Mutations in a nanobody designed against a Bacillales histidine phosphatase family protein

Target sequence: MSENDLIVVSPTRRTLQTAFIWSNDIQCEKIISPMVSPRLFPQKTEGHTLPCDEIMGIEKIGNEFSTFILDQHSPTDLWTKGINTMPDQEFRILVERLLSCCKQRSKDKVYIVSHDGTITSYRQLISNLSFSREDFLIEGGWVNVQY

Starting nanobody, numbered sequentially along the chain: EVQLVESGGGLVQPGGSLRLSCAASGRTFDISSMAWFRQAPGQEREFVAGILINLGAPLYADSVRGRFTNSRDNSKNTLYLQMNSLRAEDTAVYYCAADTDSRGVNVYNPSFLSYWGQGTLVTVSS

Folding the sequences together gives this model.
């Protein structure tokens, strides 16, 4: 991880703490975006978010993670509603938006610090392959994708 | 470019009120965030209040929450800071800051704010 890389992190305490630790000595750009917040996989129209996966309020994030930038291009309501049960077609539009914005930043690599369901959802969209819960990464795992 | 001019500072007794103004001019349609910082002698510049234009949320430091109100007049490109129940520890030079970065916003860390006003002195004293 170098200064010309980008971190995109989910606005939950767990993922923010992970991104902070991983980037501790790196002066890379760090963006907090609800577009990578928790998402059910396989997709359901209703579901429950675990307390540890609740989206932190913007004011609390800003005070505790002051070296991170809040994504201003995400729809405002995602900071409270998230993407957990967002319909697949709407979610595809958000993913394309996020990936396009990342390309415009001309960074070497983009690191998405997120959740199992969200990561798998992104992988499925980028690769155009069908995934299942068996494709979830192990805890602390990573995967490299081309987009 | 964006230019910022603060006004409204002065001398006030403890418990009193002041209203600061920050007039923005230049490329104001590009502004993505605005904030108030303050600096007492020998101290680091401290976040006071901010507003994220697209997210619409006013933000406050814990030390001023409930006493200060941050607001913006879109038609005049002016940011206001209404300061009530003033205390001696509120004595400082108050700075208006703004940024135009369309990618993301951070009003808490002064290194993310590109434009700064000259400051206006607020003195809270008997």
């Amino acid at each position: 991880m170098s200064e010309n890389d980008l971190i995109v992190v989910s606005p939950t305490r767990r993922t923010l703490q992970t991104a902070f630790i991983w980037s501790n000595d790196i002066q890379c750009e760090k963006i907090i975006s609800p577009m990578v917040s928790p998402r059910l996989f396989p997709q359901k129209t209703e579901g429950h978010t675990l307390p540890c996966d609740e989206i932190m309020g913007i004011e609390k994030i800003g005070n505790e993670f002051s070296t991170f930038i809040l994504d201003q291009h995400s729809p405002t309501d995602l900071w409270t509603k998230g993407i957990n049960t967002m319909p697949d077609q709407e979610f595809r539009i958000l993913v394309e938006r996020l990936l396009s914005c990342c390309k415009q930043r001309s960074k070497d690599k983009v690191y998405i610090v997120s959740h199992d369901g969200t990561i798998t959802s992104y992988r499925q969209l980028i690769s155009n392959l069908s995934f299942s819960r068996e494709d979830f990464l192990i805890e602390g795992g990573w995967v490299n994708v081309q987009y | 470019e964006v230019q910022l001019v603060e006004s409204g500072g002065g001398l006030v007794q403890p418990g009193g009120s002041l209203r600061l103004s920050c007039a923005a001019s230049g490329r104001t349609f590009d502004i993505s965030s605005m904030a108030w910082f303050r600096q007492a002698p020998g101290q680091e510049r401290e976040f006071v209040a901010g507003i994220l234009i697209n997210l619409g949320a006013p933000l406050y430091a814990d030390s001023v929450r409930g006493r200060f109100t941050n607001s913006r007049d879109n038609s005049k490109n002016t940011l206001y800071l209404q300061m009530n129940s003033l205390r001696a520890e509120d004595t400082a030079v108050y700075y208006c800051a703004a940024d135009t970065d369309s990618r993301g916003v951070n009003v808490y860390n002064p290194s993310f704010l590109s434009y700064w006003g000259q400051g206006t002195l607020v003195t809270v004293s008997s």

All structures and mutational effects described here come from computational prediction, and none is measured.

1. For the Val105→Ile variant, we would expect weaker binding than the parent's. Val105, in the binder's CDR3, hydrogen-bonds backbone to backbone with Leu70 in a target strand. Isoleucine could form the same bond, yet the variant has no reliably modelled complex, suggesting little room for the extra carbon.

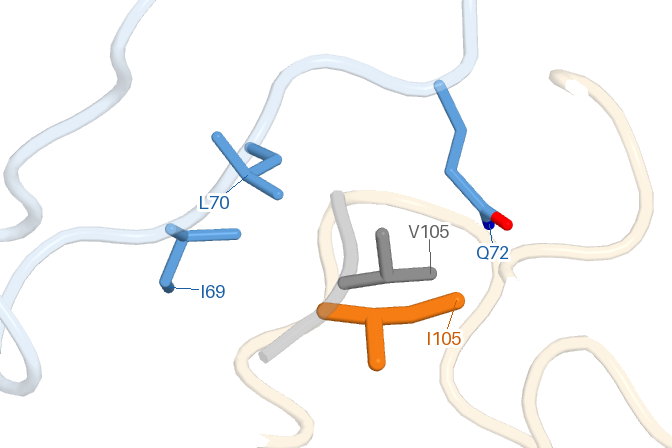
Val105→Ile beside target Ile69, Leu70 and Gln72, with the old side chain gray, the new one orange and target residues blue, as in all close-ups. Throughout, dashed lines are the polar contacts of just the one model drawn; the description keeps to bonds found in a majority of the models.

2. Carrying Arg103→Gln and Asn106→Gly in CDR3, the binder is predicted to attach much less firmly. In the parent, Arg103 forms a salt bridge with target Glu29 and lies against the like-charged target Arg105, while Asn106 hydrogen-bonds to the target backbone at Ser66 and Phe68. Glutamine lacks the charge and glycine the side-chain amide, but the variant's placement is uncertain and the two effects cannot be separated.

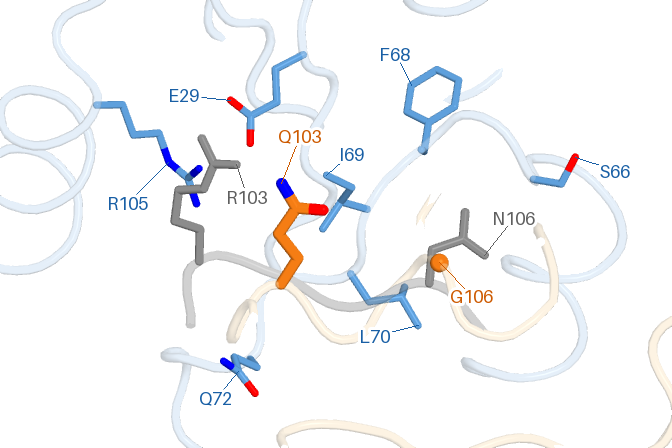
Arg103→Gln and Asn106→Gly, laid onto the parent's pose, near target Glu29, Ser66, Phe68 and Arg105.

3. Relative to the parent, Arg103→Pro makes the predicted interaction stronger. The salt bridge to target Glu29 is lost, but proline still rests against target Arg105 and gains a main-chain hydrogen bond with target Gln72. Relief of charge repulsion and a stiffer CDR3 may together outweigh the loss. This variant becomes the parent.

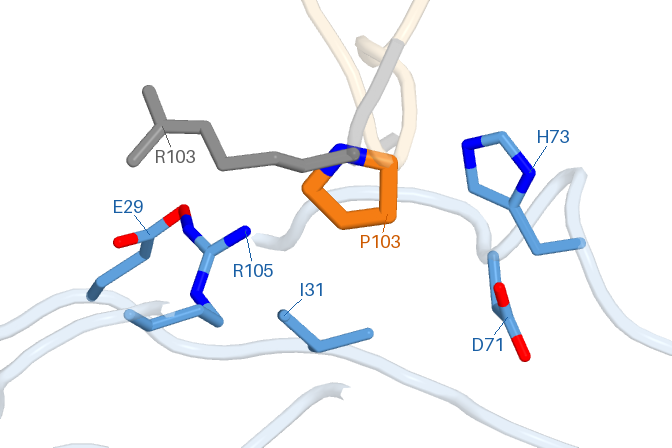
Arg103→Pro with target Glu29, Ile31, Asp71, His73 and Arg105.

4. Against the target, the variant with Ser33→Thr and Tyr108→Arg is predicted to perform far worse than the parent. Ser33 in CDR1 only grazes target Gln72, whereas Tyr108 in CDR3 lies along a target helix at Glu59, Gly62 and Asn63. One mutation adds a methyl group and the other trades a ring for a flexible cation. No dependable binding mode emerges, and either could be responsible.

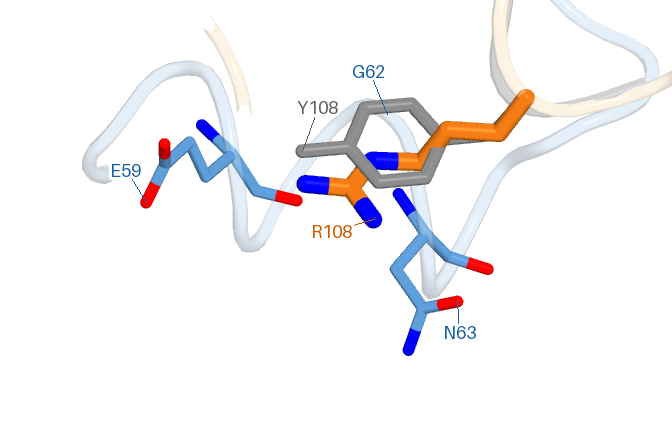
Tyr108→Arg, laid onto the parent's pose, with target Glu59, Gly62 and Asn63.

5. With Leu59→Phe, we would expect much weaker binding than the parent's. The binder's Leu59, in CDR2, sits against target Glu59, while the variant cannot be placed with confidence. A broad, rigid ring may fit this helix surface less well than leucine does.

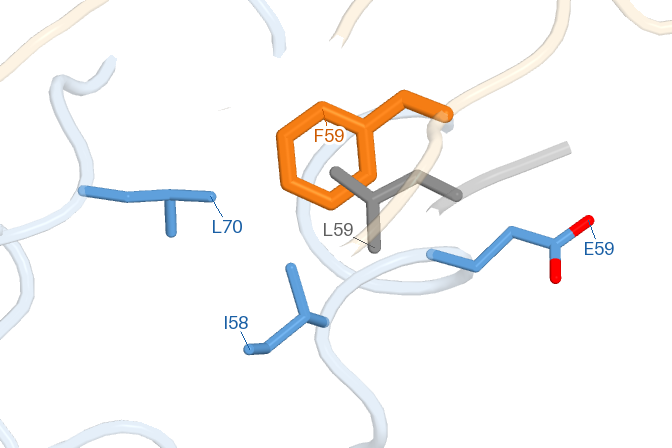
Leu59→Phe with target Ile58, Glu59 and Leu70.

6. Carrying Gly104→Phe, the binder is predicted to attach more firmly. This CDR3 glycine makes only glancing contact with target Ile69, Leu70 and Gln72. Phenylalanine reaches target Ile31, Ile69, Asp71, Cys101 and Arg105, apparently filling a partly hydrophobic hollow between strands and a helix.

Elsewhere, binder Leu55 now meets target Gln72, Ala57 meets target Ile58, and framework Arg65 hydrogen-bonds to target Asn63. Binder Tyr60 loses its backbone hydrogen bond to target Glu59, while Pro103 and Tyr108 part from target Arg105 and Asn63, respectively. The mutation is carried forward.

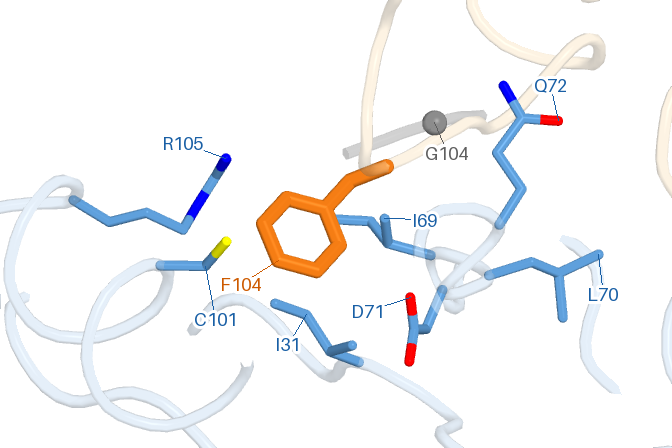
Gly104→Phe among target Ile31, Ile69, Asp71, Cys101 and Arg105.

7. Relative to the parent, Ser32→His makes the predicted interaction far weaker. Ser32 in CDR1 hydrogen-bonds to target Gln72. Histidine can also hydrogen-bond, but its ring may be too large to do so here, and the variant has no well-defined position on the target.

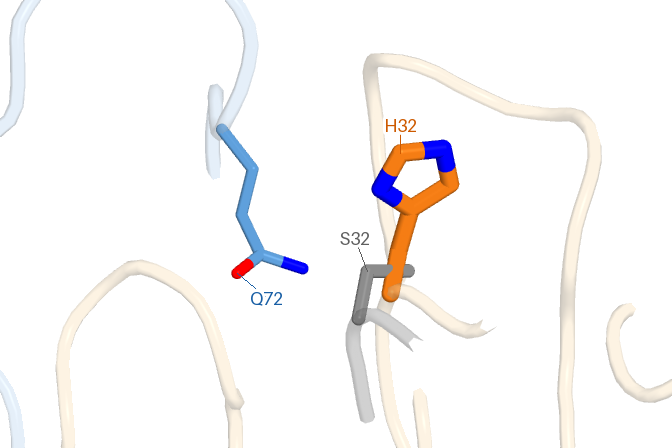
Ser32→His beside target Gln72.

8. The Ala57→Val variant is predicted to perform on par with the parent. Ala57 in CDR2 touches target Ile58, and valine keeps that contact while extending to target Glu59. The added bulk seems tolerated without clear benefit, so the parent keeps alanine.

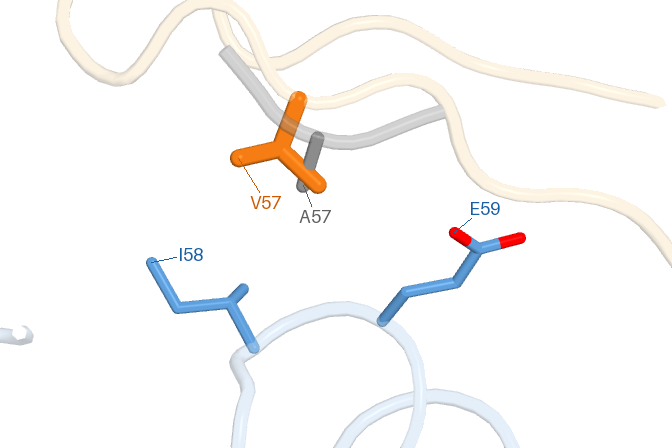
Ala57→Val with target Ile58 and Glu59.

9. For Val105→Ile, now made alongside Pro103 and Phe104, we would expect much weaker binding than the parent's. Here the binder's valine nestles against target Leu70 and Gln72 as well as pairing with the Leu70 backbone. Isoleucine again gives no credible complex, consistent with a snug site.

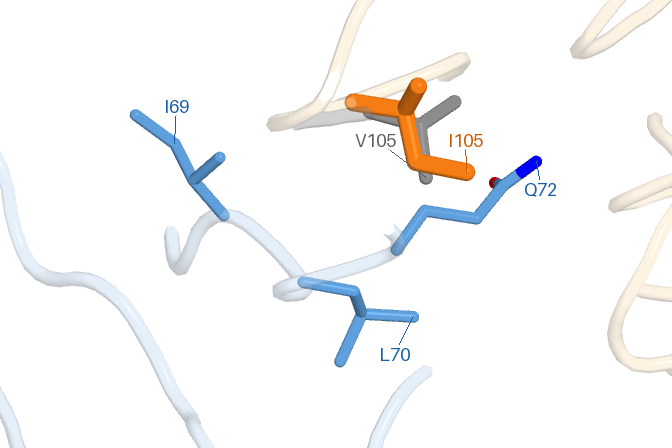
Val105→Ile in the current parent, with target Ile69, Leu70 and Gln72.

10. Carrying Ala57→Ser and Phe104→Leu, the binder is predicted to attach far less firmly. Serine brings a hydroxyl to the nonpolar contact with target Ile58, and leucine removes the ring lying among target Ile31, Ile69 and Cys101. Either could be costly, and the modelled complex is too uncertain to distinguish them.

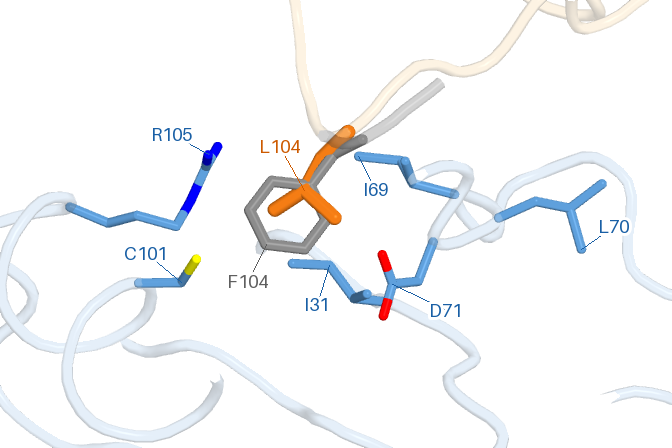
Phe104→Leu with target Ile31, Ile69, Asp71, Cys101 and Arg105.

11. Relative to the parent, Val105→Glu makes the predicted interaction much weaker. A charged side chain replaces the valine lying against target Leu70 and Gln72, and no trustworthy pose results. Glutamate is costly to bury and, like isoleucine, longer than valine, so the site appears to prefer a compact nonpolar residue.

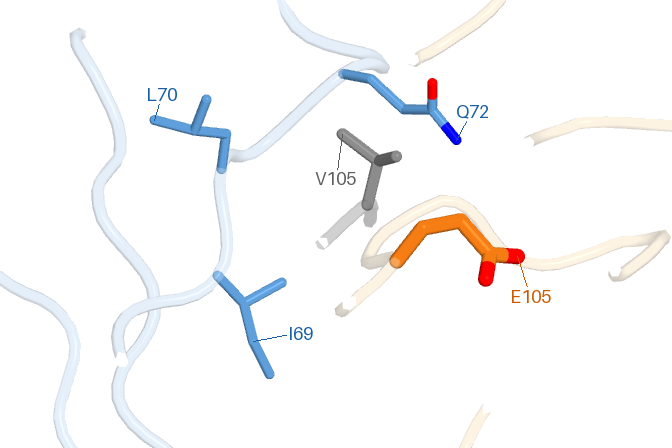
Val105→Glu with target Ile69, Leu70 and Gln72.

12. The Phe104→Ile variant is predicted to perform far worse than the parent, and its placement is unresolved. Hydrophobicity alone therefore seems insufficient at binder position 104. Like leucine, isoleucine lacks the flat ring that spans target Ile31, Ile69 and Arg105, and its branch near the backbone may also strain the loop.

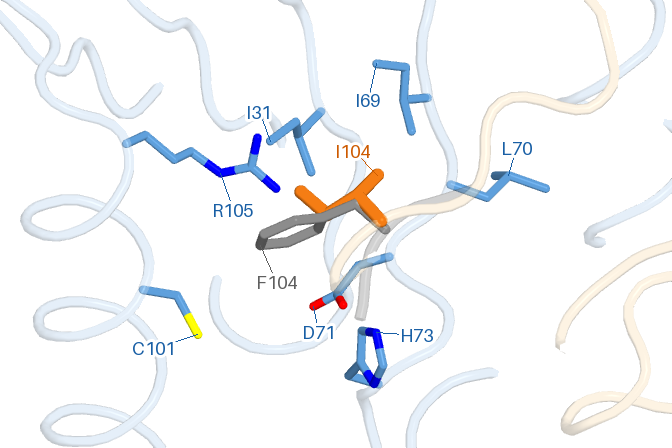
Phe104→Ile with target Ile31, Ile69, Asp71, Cys101 and Arg105.

13. With Leu52→Met and Ala57→Pro in CDR2, we would expect much weaker binding than the parent's. Methionine settles against target Leu70, which leucine only brushes, but proline loses alanine's contact with target Ile58. Binder Asn54 gains contact with target Gln72, and Leu55 shifts from target Thr76 to Leu70. Binder Val105 no longer packs against that leucine, and Arg65 loses its hydrogen bond to target Asn63. Proline may distort CDR2, although neither mutation is tested alone.

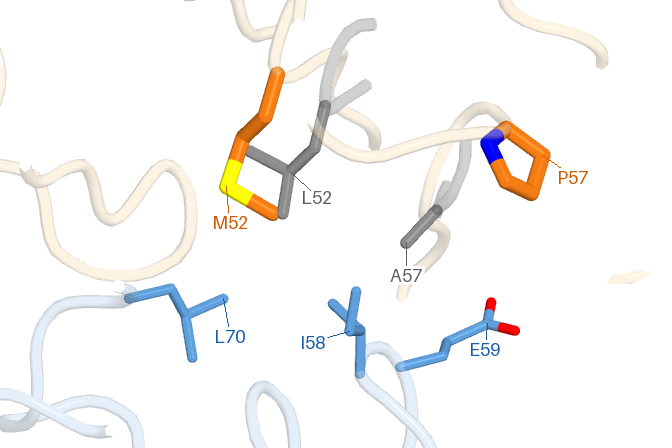
Leu52→Met and Ala57→Pro with target Ile58, Glu59 and Leu70.

14. Carrying Asn54→Arg and Tyr108→Arg, the binder is predicted to attach far more firmly. In CDR2, Arg54 lies against target Gln72, which asparagine scarcely reaches. Arg108 preserves tyrosine's hydrogen bond to the target Gly62 backbone and its contact with Ser66, and adds a hydrogen bond to Asn63. Binder Leu55 moves from target Thr76 to Leu70, and Pro58 meets target Glu59.

Arginine's reach and hydrogen-bond donors plausibly suit these polar surfaces, but the gain belongs to the pair. Tyr108→Arg also occurs in variant 4, so the poor result there may reflect Ser33→Thr or the earlier parent. Both arginines are carried forward.

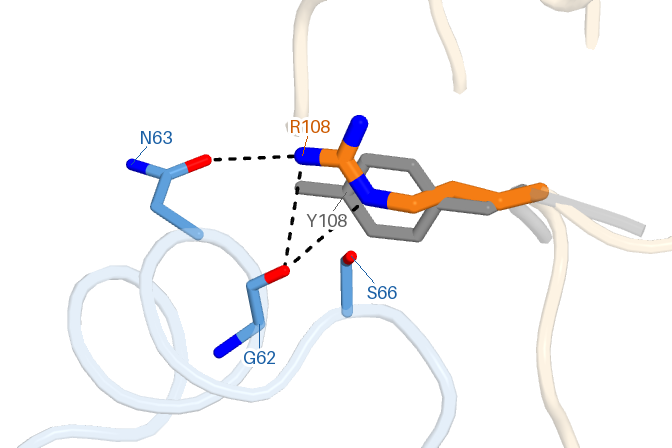
Tyr108→Arg with target Gly62, Asn63 and Ser66.

15. Relative to the parent, Leu55→Pro makes the predicted interaction far weaker. Leu55 in CDR2 contacts target Ile58, Leu70, Gln72 and Trp79, whereas proline reaches only Ile58 and Thr76. Binder Ser32 and Ser102 lose their hydrogen bonds to target Gln72, and Arg54 exchanges its packing there for a backbone hydrogen bond. Leucine probably both fills a hydrophobic patch and helps position its neighbors.

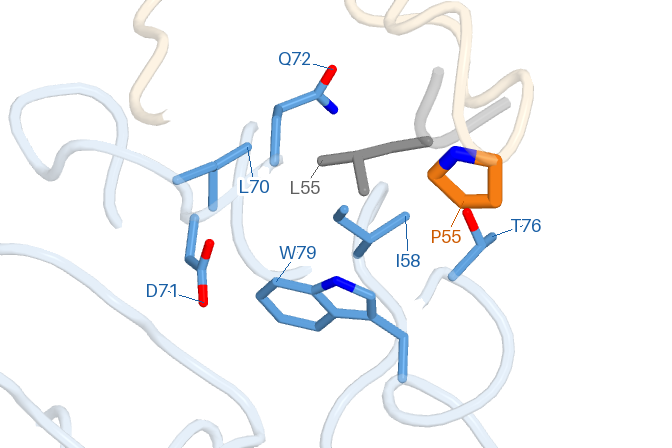
Leu55→Pro with target Ile58, Leu70, Gln72, Thr76 and Trp79.

16. The variant with Leu52→Ile and Arg108→Glu is predicted to perform worse than the parent. Isoleucine gains packing against target Leu70 and Gln72. Glutamate still touches target Ser66 but loses the hydrogen bonds to Gly62 and Asn63, as expected when an acceptor replaces a donor. Binder Arg54 and Leu55 leave target Gln72 and Leu70, respectively, for Thr76, and Ser32 loses its hydrogen bond. Either mutation could contribute.

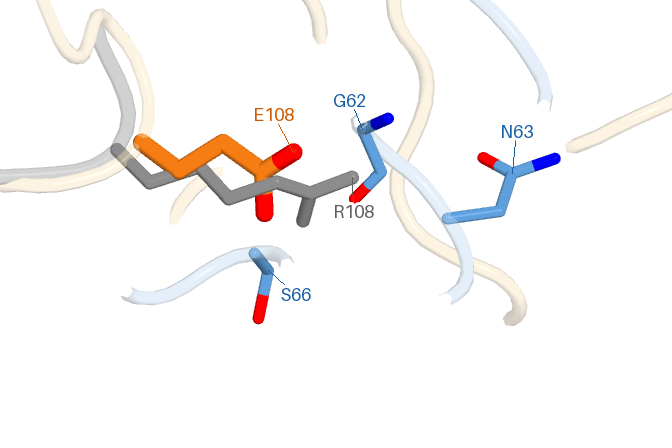
Arg108→Glu with target Gly62, Asn63 and Ser66.

The best design is variant 14, which carries Asn54→Arg, Arg103→Pro, Gly104→Phe and Tyr108→Arg. Its interface is modelled with confidence, and it is predicted to bind far more strongly than the starting nanobody.

Final sequence: EVQLVESGGGLVQPGGSLRLSCAASGRTFDISSMAWFRQAPGQEREFVAGILIRLGAPLYADSVRGRFTNSRDNSKNTLYLQMNSLRAEDTAVYYCAADTDSPFVNVRNPSFLSYWGQGTLVTVSS

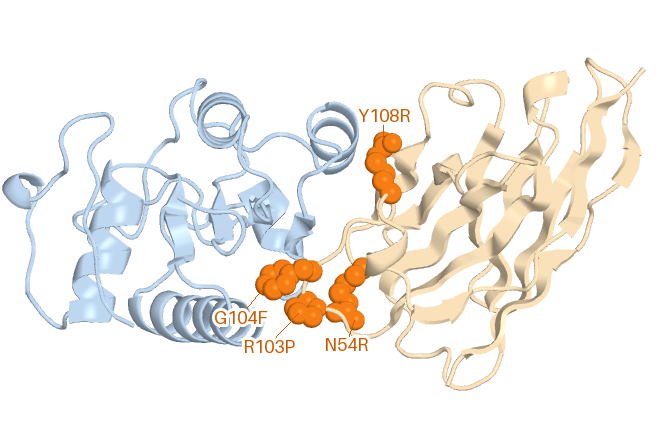
The final complex, with the target pale blue, the binder pale orange and side chains that differ from the start as orange spheres.

The predictions favor a CDR3 that follows the target from Ser66 to His73, hydrogen-bonding largely to its backbone. Within that loop, they favor proline at 103, an aromatic ring at 104 against target Ile31, Ile69, Leu98, Cys101 and Arg105, and a compact valine at 105. Asn106 supplies hydrogen bonds, as does Arg108, which is favored together with Arg54. Outside CDR3, the preferred binder has a small polar Ser32 facing target Gln72, Leu55 on the patch around target Ile58, Leu70 and Trp79, and alanine or valine at 57.

The predictions disfavor larger residues at binder positions 32, 59 and 105, isoleucine at 104 and proline at 55. Proline at 57, leucine at 104, glycine at 106 and glutamate at 108 also warrant caution, although each is seen only alongside another mutation.